# A minibinder against the DNA-processing protein DprA

A tyrosine projects from a helix of DprA from Arcobacteraceae, with hydrophobic side chains beside it and lysines and arginines on the surrounding loops. This surface is the target for a 79-residue minibinder. The structures described here are computed, and every statement about binding is inferred from them, with nothing measured.

Target sequence: MIKSIDFEIKELSFMAKYPKEIFYIGNTELLKKRKISIVGTRRPNSYTKEFTYKLSYKLSSSNICIVSGAAMGVDSISHSGAGSSNTIAVVANGLNIRYPSVNKNQIIDIEKNGLILSTFQNEEKAKNYTFVLRNELVVALGEALIVTEADLNSGSMTSINYAIKQNKEIFVLPHRINESLATNELIKKNIAKVIYDIDEFVEKFSGINQSQSNLCEVLEFCKTTPSYEKAILIYPYKILEYELEGKIKIEDGKVFLI

Starting binder sequence: NREEDIEDTAENIKDLKEMLKKHPNGKKGRLIRKFLEKSIELLEALLNGDDDASMPDSVVLTQEDLDDEAEVDLNSDDD

Computed backbone of the complex, before any changes:
Amino acid sequence: MIKSIDFEIKELSFMAKYPKEIFYIGNTELLKKRKISIVGTRRPNSYTKEFTYKLSYKLSSSNICIVSGAAMGVDSISHSGAGSSNTIAVVANGLNIRYPSVNKNQIIDIEKNGLILSTFQNEEKAKNYTFVLRNELVVALGEALIVTEADLNSGSMTSINYAIKQNKEIFVLPHRINESLATNELIKKNIAKVIYDIDEFVEKFSGINQSQSNLCEVLEFCKTTPSYEKAILIYPYKILEYELEGKIKIEDGKVFLI
Amino acid sequence: NREEDIEDTAENIKDLKEMLKKHPNGKKGRLIRKFLEKSIELLEALLNGDDDASMPDSVVLTQEDLDDEAEVDLNSDDD
Repeated sequence: MIKSIDFEIKELSFMAKYPKEIFYIGNTELLKKRKISIVGTRRPNSYTKEFTYKLSYKLSSSNICIVSGAAMGVDSISHSGAGSSNTIAVVANGLNIRYPSVNKNQIIDIEKNGLILSTFQNEEKAKNYTFVLRNELVVALGEALIVTEADLNSGSMTSINYAIKQNKEIFVLPHRINESLATNELIKKNIAKVIYDIDEFVEKFSGINQSQSNLCEVLEFCKTTPSYEKAILIYPYKILEYELEGKIKIEDGKVFLI
Repeated sequence: NREEDIEDTAENIKDLKEMLKKHPNGKKGRLIRKFLEKSIELLEALLNGDDDASMPDSVVLTQEDLDDEAEVDLNSDDD
């Protein structure tokens, strides 16, 4: 059921103008949590897919709510990593529309378990300028902006420019020469900081010790009987170690605690 | 799919042209032209079968554009 926000969201003071109306579906308690925004290309390379998921998952596991725009690519992966109960999606269309269609099921999950926001009226379709307006809100809600992959002429550059205007810290992944040109340019200009170690970054941002959290985190993850493929993506060494130690078993491509 | 993207882009261009007629000058008109130019580029790429055509949200606003955007209301006919 689409409702309107009737209370002040402090983070929106970073926006040039406070929105006239903010519509939502879901759990507005997520607005009270510490939040970080993750954005990036619609067509991430394999490296970016892997580390966007891992970064979002580990931040979310440390009780940081993940904010993104529900677009294809980095946005969608960020929402997946966070889990639908600890993520906010901000969309560029009226909330009676689920766009893009390829993300429909993810959007439904966020409506049920998380929070979805829009400043646009019912029936308003996404347009190139509504995406730009949506990006300001995405950036405003997070304490910082993570850009995991972006080219110089991508919409992520507009989010980067909002982050600069709002005086938000910008963090990026390290990329090879001639890859992710926008994020590499930000490093060159000393505008963004590089995340070289995800656990170290998450510990610094959240204040939660990752070595003890990693042990408990791995066991909690395995309790959900995840696919083996996801498990080794997130914890490539610990899954193997725990299998050898007899703490978990792999059956039918899934991980079980023993 | 590409066919839906063509239709959506053409509709966006129509909307932007109507917005520009109402606000042809000033900061709002300049921003609308920027969105319109990018939408036209996207439509041409889609019609030419360019598999790497940018998505509709690929418009980059500079700091100057963001300053101008802060003074206008792109999402309103009432400016």

The tyrosine is target Y129, and in the starting model binder residues L16, M19 and F35, from the first two helices, lie against it. A long binder loop passes target R42 and F131, and the third helix reaches target L133, Y162 and K165. Each mutation is made in the binder, on the best design so far.

Mutant 1. P56Y replaces a proline in the long loop that rests on target F131. For this variant, the interface is predicted to be far weaker, and the starting design stands. The mutant has no dependable placement on the target. A bulky ring may not fit where the proline sits, though there are no contacts to confirm this.

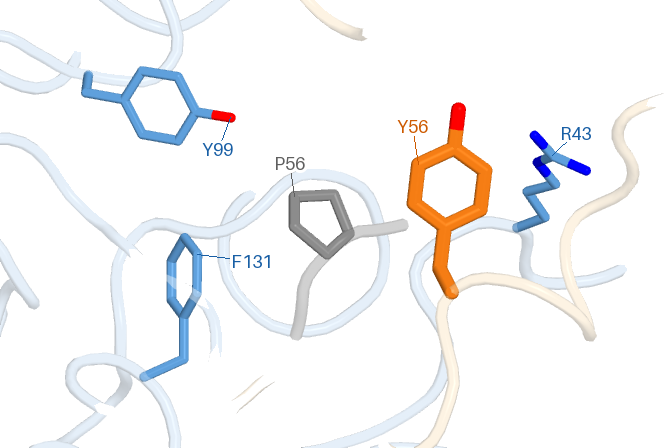
P56Y laid onto the earlier pose near target R43, Y99 and F131, with the old side chain gray, the new one orange and target residues blue. Dashes in these pictures mark polar contacts in a single prediction; the text goes by what most predictions agree on, which may be fewer bonds.

Mutant 2. V72L enlarges a residue in the binder's tail that makes a backbone hydrogen bond with target K17. Predicted binding after V72L is reduced, so valine stays. The leucine lies against target L133 and binder L74 reaches target Y129, but the K17 bond goes, as do the contacts of binder M55 with target R42 and binder N75 with target F120. The shift seems to cost more than it gains.

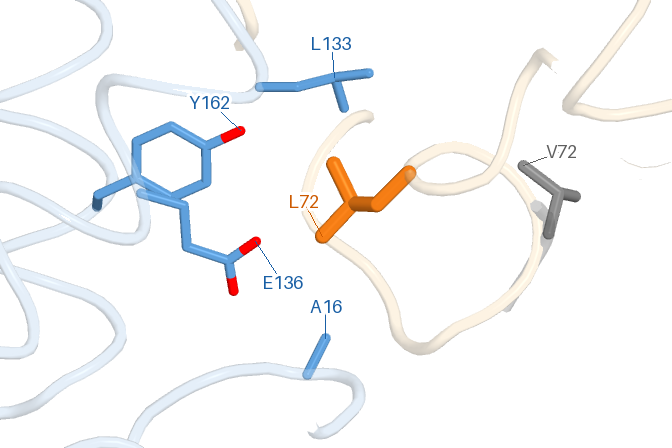
V72L near target A16, L133, E136 and Y162, with the old binder laid onto the new pose.

Mutant 3. E69L replaces a third-helix glutamate that touches target L133 and lies close to target E136. Relative to the best design so far, E69L is expected to bind better, and it is carried forward. Leucine keeps the L133 contact, and binder L74 now meets target Y129, although binder L61, L66 and V72 each give up a contact. The likely gain comes from removing a repulsion between two acids while giving L133 a nonpolar partner.

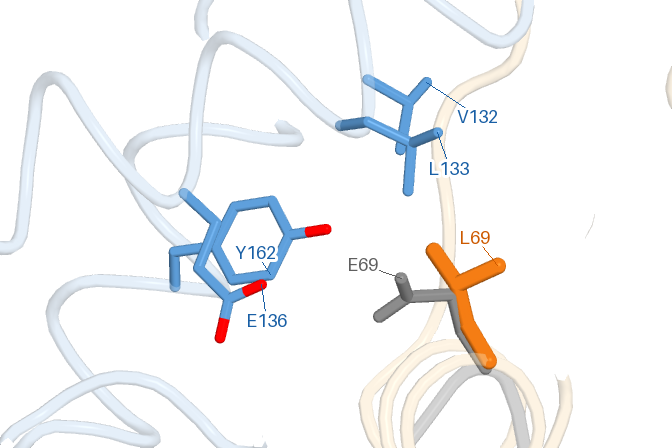
E69L with target V132, L133, E136 and Y162.

Mutant 4. L16V shortens a first-helix residue that leans on target Y129. Following L16V, the target is predicted to be bound less well than by the E69L design, which remains the best so far. Valine still touches the tyrosine, so the contacts alone do not explain the loss. It may cover less of the ring, and its branching near the backbone suits a helix less well.

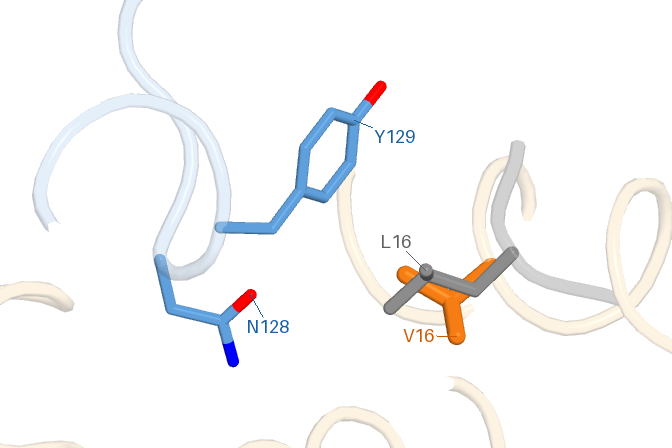
L16V with target N128 and Y129.

Mutant 5. D15Y puts an aromatic ring in place of a first-helix aspartate that forms a salt bridge with target K127. The modelled interface of this variant is weaker, and it is set aside. The new ring meets target Y129, but one more contact there apparently does not repay the lost charge pair.

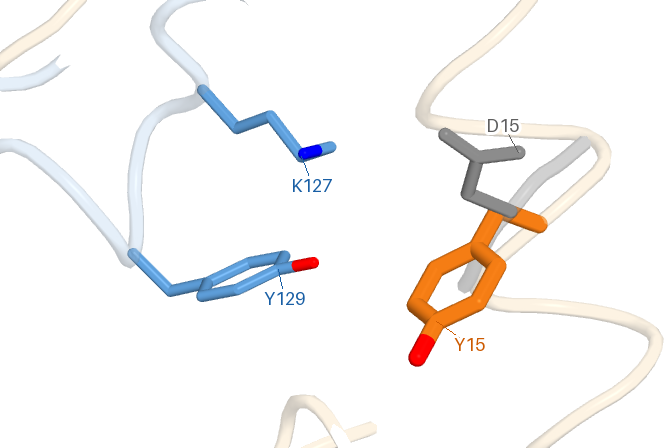
D15Y with target K127 and Y129.

Mutant 6. L74G removes the tail side chain that now rests on target Y129. Computed binding after L74G is greatly reduced, and leucine is retained. No reliable bound arrangement emerges. Glycine offers the tyrosine no side chain and makes the backbone more flexible, and either effect could loosen the tail.

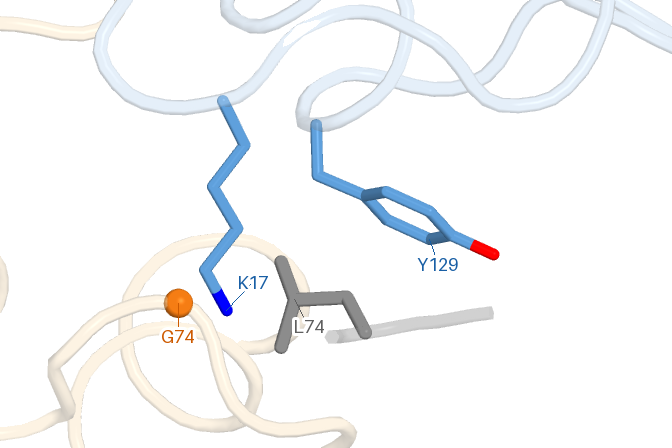
L74G laid onto the earlier pose near target K17 and Y129.

Mutant 7. L66W enlarges a third-helix residue seated against target N161 and Y162. Relative to the best design so far, L66W is predicted to bind far worse, and it is dropped. The binder's position becomes uncertain. Plausibly the indole is too large for the space between this helix and the target's.

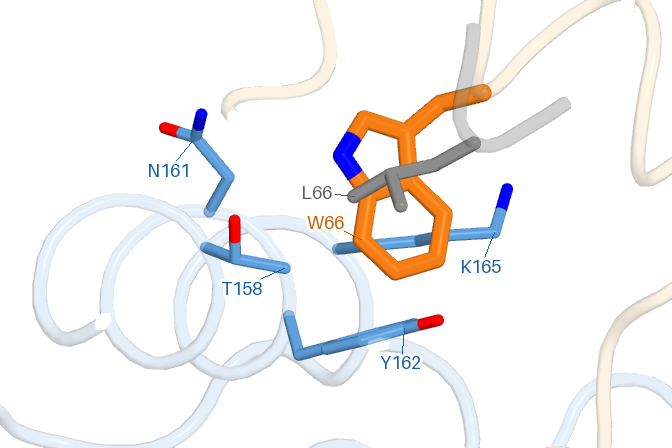
L66W laid onto the earlier pose near target T158, N161, Y162 and K165.

Mutant 8. D67W replaces the next residue along, an aspartate paired with target K165. Following D67W, the target is expected to be bound far less well, so aspartate stays. Tryptophan lies against the same lysine but cannot form a salt bridge. The result suggests that K165 is better met by an opposite charge than by a broad nonpolar surface.

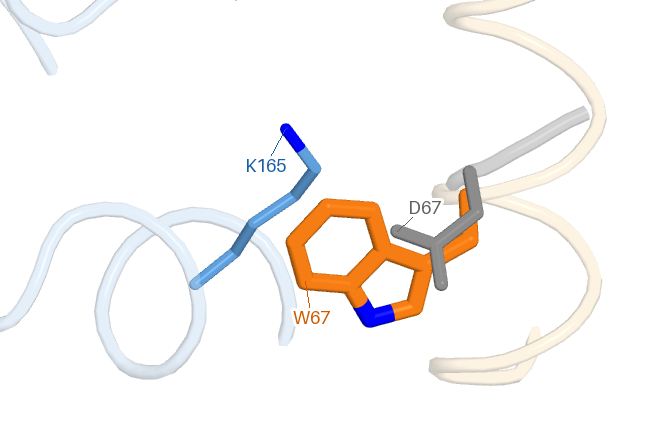
D67W with target K165.

Mutant 9. L69Y exchanges the third-helix leucine on target L133 for tyrosine. For this variant, the predicted interface is far weaker, and leucine is kept. The model yields no trustworthy pose. Since leucine outperforms both glutamate and tyrosine, the position seems to suit a nonpolar side chain of moderate size.

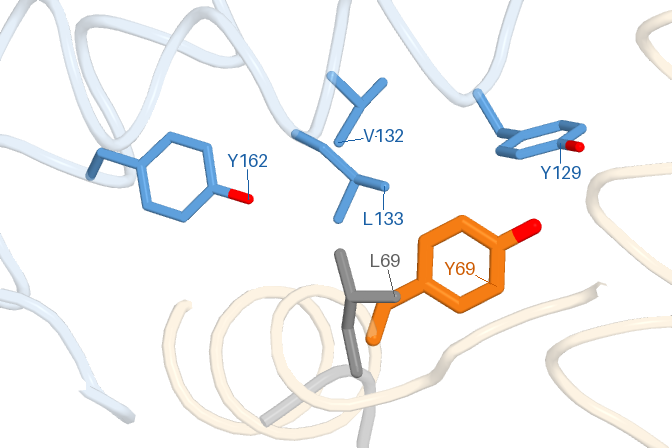
L69Y laid onto the earlier pose near target Y129, V132, L133 and Y162.

Mutant 10. V59S puts a small polar residue in the long loop, where valine makes a backbone hydrogen bond with target T158. Predicted binding after V59S is reduced, and the mutation is not kept. Serine touches target N153 and S154 and hydrogen-bonds to their backbone, while binder D52 loses a salt bridge with target R43. The new bonds may draw the loop into a less favorable position.

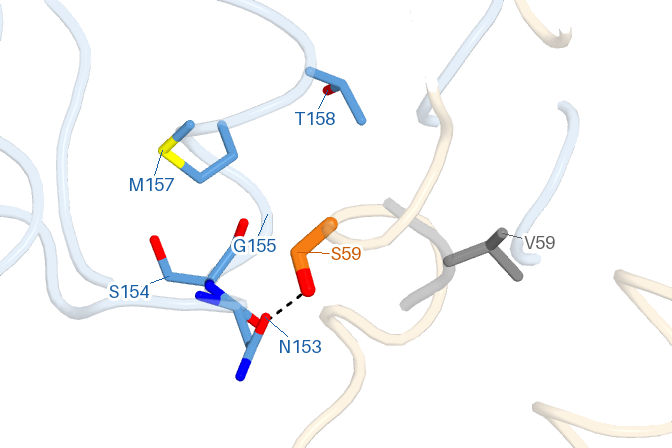
V59S near target N153, S154, G155, M157 and T158, with the old binder laid onto the new pose.

Mutant 11. D8E adds one methylene to a first-helix aspartate that, in the best design so far, forms a salt bridge with target K125. Relative to that design, D8E is computed to bind worse, and aspartate remains. The glutamate finds no lasting partner, and binder E11 also loses its bridge to K125. With charge unchanged, the likely cause is the geometry of the two acids around the lysine.

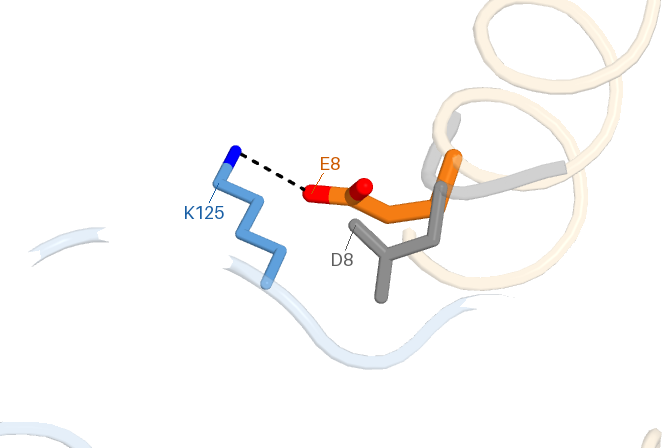
D8E with target K125.

Mutant 12. N12Q lengthens a first-helix amide that touches target K127 and hydrogen-bonds to target N128. Following N12Q, the target is predicted to be bound far less well, and the mutant is discarded. It cannot be placed with confidence, so its contacts are unknown. The bond to N128 may depend on the shorter reach of asparagine.

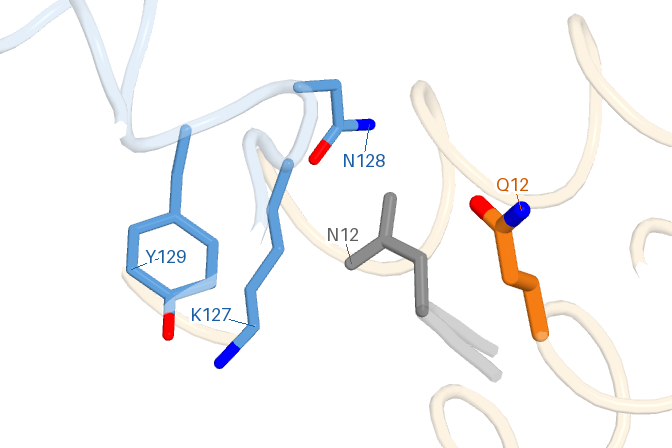
N12Q laid onto the earlier pose near target K127, N128 and Y129.

Mutant 13. L66F places a phenyl ring where the third-helix leucine meets target N161 and Y162. The modelled interface of this variant is weaker, so leucine stays. The ring keeps both contacts and adds target T158 and K165, and binder E71 gains a backbone hydrogen bond with target K17. However, backbone-mediated bonds are lost between binder V59 and target T158, and from binder L61 and Q63 to target N161. As with tryptophan, extra bulk probably pushes the neighboring chain out of place.

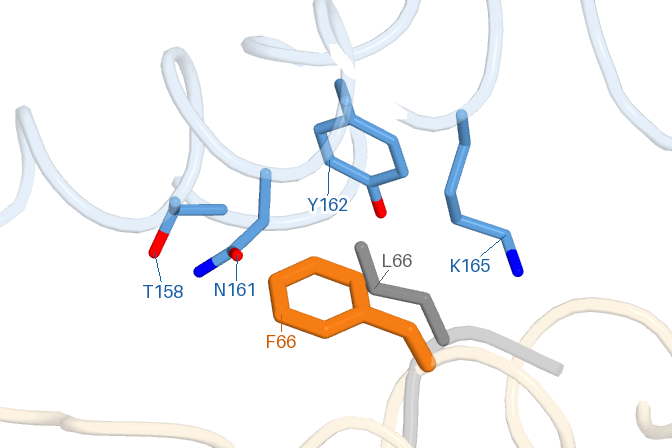
L66F with target T158, N161, Y162 and K165.

Mutant 14. F35W enlarges a second-helix residue that lies against target N128, Y129 and V132 and makes a backbone hydrogen bond with N128. Expected binding after F35W is greatly reduced, and phenylalanine is retained. Tryptophan touches the same three residues, and binder P56 gains a contact with N128, but the backbone bond disappears along with the bridge from binder D52 to target R43. The larger ring may disturb the binder's seating at the center of the site.

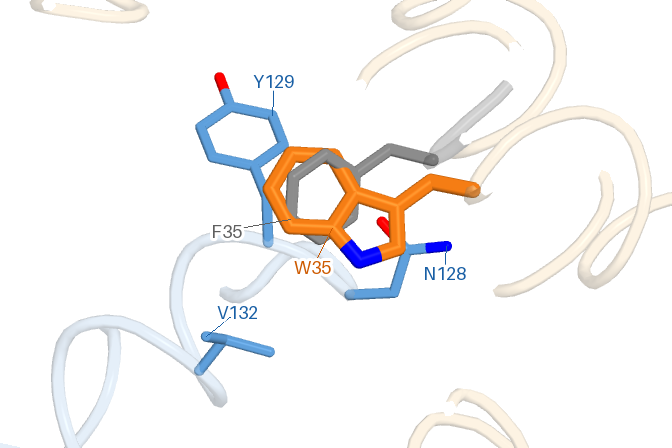
F35W with target N128, Y129 and V132.

Mutant 15. D52L removes the charge from the long-loop aspartate paired with target R43. Relative to the best design so far, D52L is predicted to bind worse, and it is not adopted. Leucine only grazes target R42, while binder A53 comes to rest on R43. These contacts appear to be a poor exchange for the salt bridge.

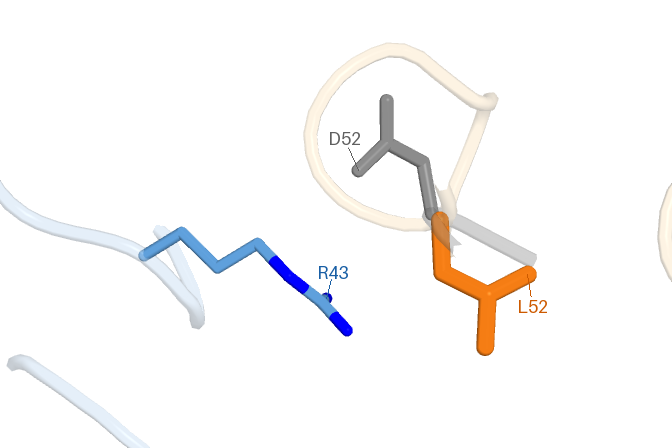
D52L with target R43.

Mutant 16. L74F makes the tail residue on target Y129 aromatic. Following L74F, the target is expected to be bound about as well as before, and the best design so far is unchanged. Phenylalanine keeps the tyrosine contact, while binder D57 loses its salt bridge with target R42. Taken with the glycine mutant, this suggests that the position needs hydrophobic bulk but tolerates more than one shape.

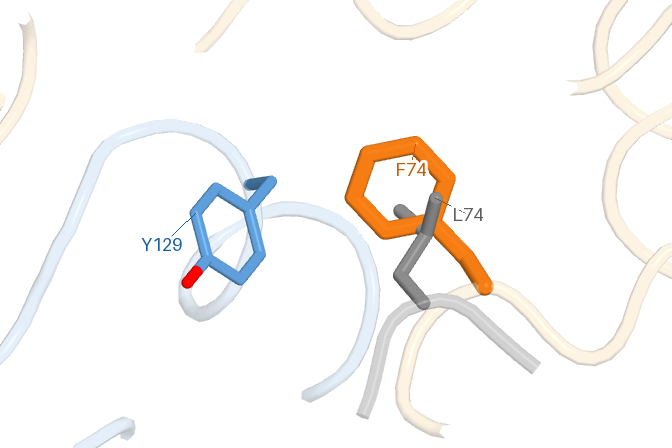
L74F with target Y129.

Mutant 17. P56E puts an acid in place of the long-loop proline, which at this stage touches target R42 and F131. For this variant, the interface is predicted to be stronger, and the mutation is carried forward. Glutamate keeps the F131 contact and forms a salt bridge with target R134. Binder D52 gains a backbone hydrogen bond with target R42, binder S54 touches the same arginine, and binder D57 meets target S154, though binder V59 loses its bond with target T158. The new bridge and loop contacts probably outweigh both that loss and the glutamate's nearness to target D75. A slender, flexible acid seems to fit where tyrosine does not.

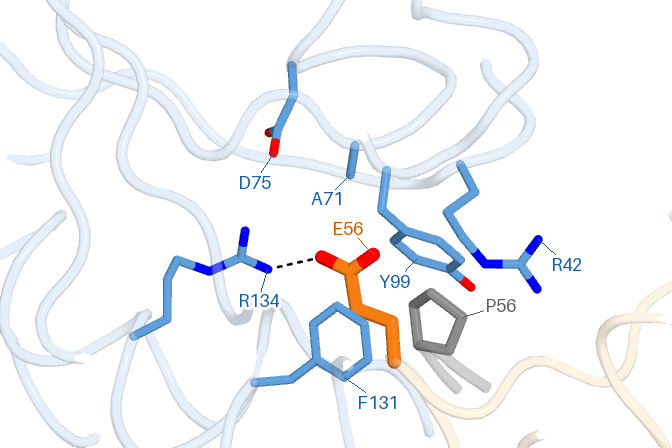
P56E with target R42, A71, D75, Y99, F131 and R134.

The best design overall carries E69L and P56E. It is predicted to bind far better than the starting design, and its interface is modelled with confidence.

Final binder sequence: NREEDIEDTAENIKDLKEMLKKHPNGKKGRLIRKFLEKSIELLEALLNGDDDASMEDSVVLTQEDLDDLAEVDLNSDDD

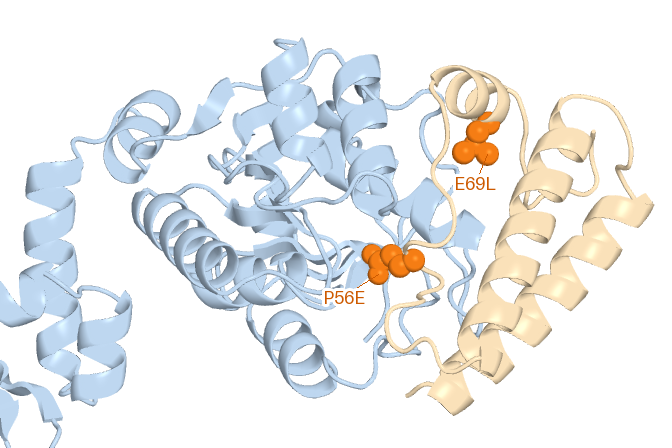
The whole final complex, with the target pale blue, the binder pale orange and the side chains of E69L and P56E as orange spheres.

The predictions favor a binder that covers target Y129, V132, L133 and Y162 with closely fitted hydrophobic side chains. That means phenylalanine at binder position 35, leucine at 16, 66 and 69, and leucine or phenylalanine at 74. Beside this patch, asparagine at binder position 12 supplies a hydrogen bond to target N128.

Around the patch, they favor acids that meet the target's basic residues: binder D8 with target K125, binder D15 with target K127, binder D52 with target R43, binder E56 with target R134, and binder D67 with target K165. They disfavor trading the aspartates at binder positions 15, 52 and 67 for hydrophobic or aromatic residues, or leaving an acid at 69 next to target E136. They also disfavor aromatic rings at 56, 66 and 69, a larger ring at 35, and smaller side chains at 16, 59 and 74. At binder positions 8 and 12, even one extra methylene lowers predicted binding.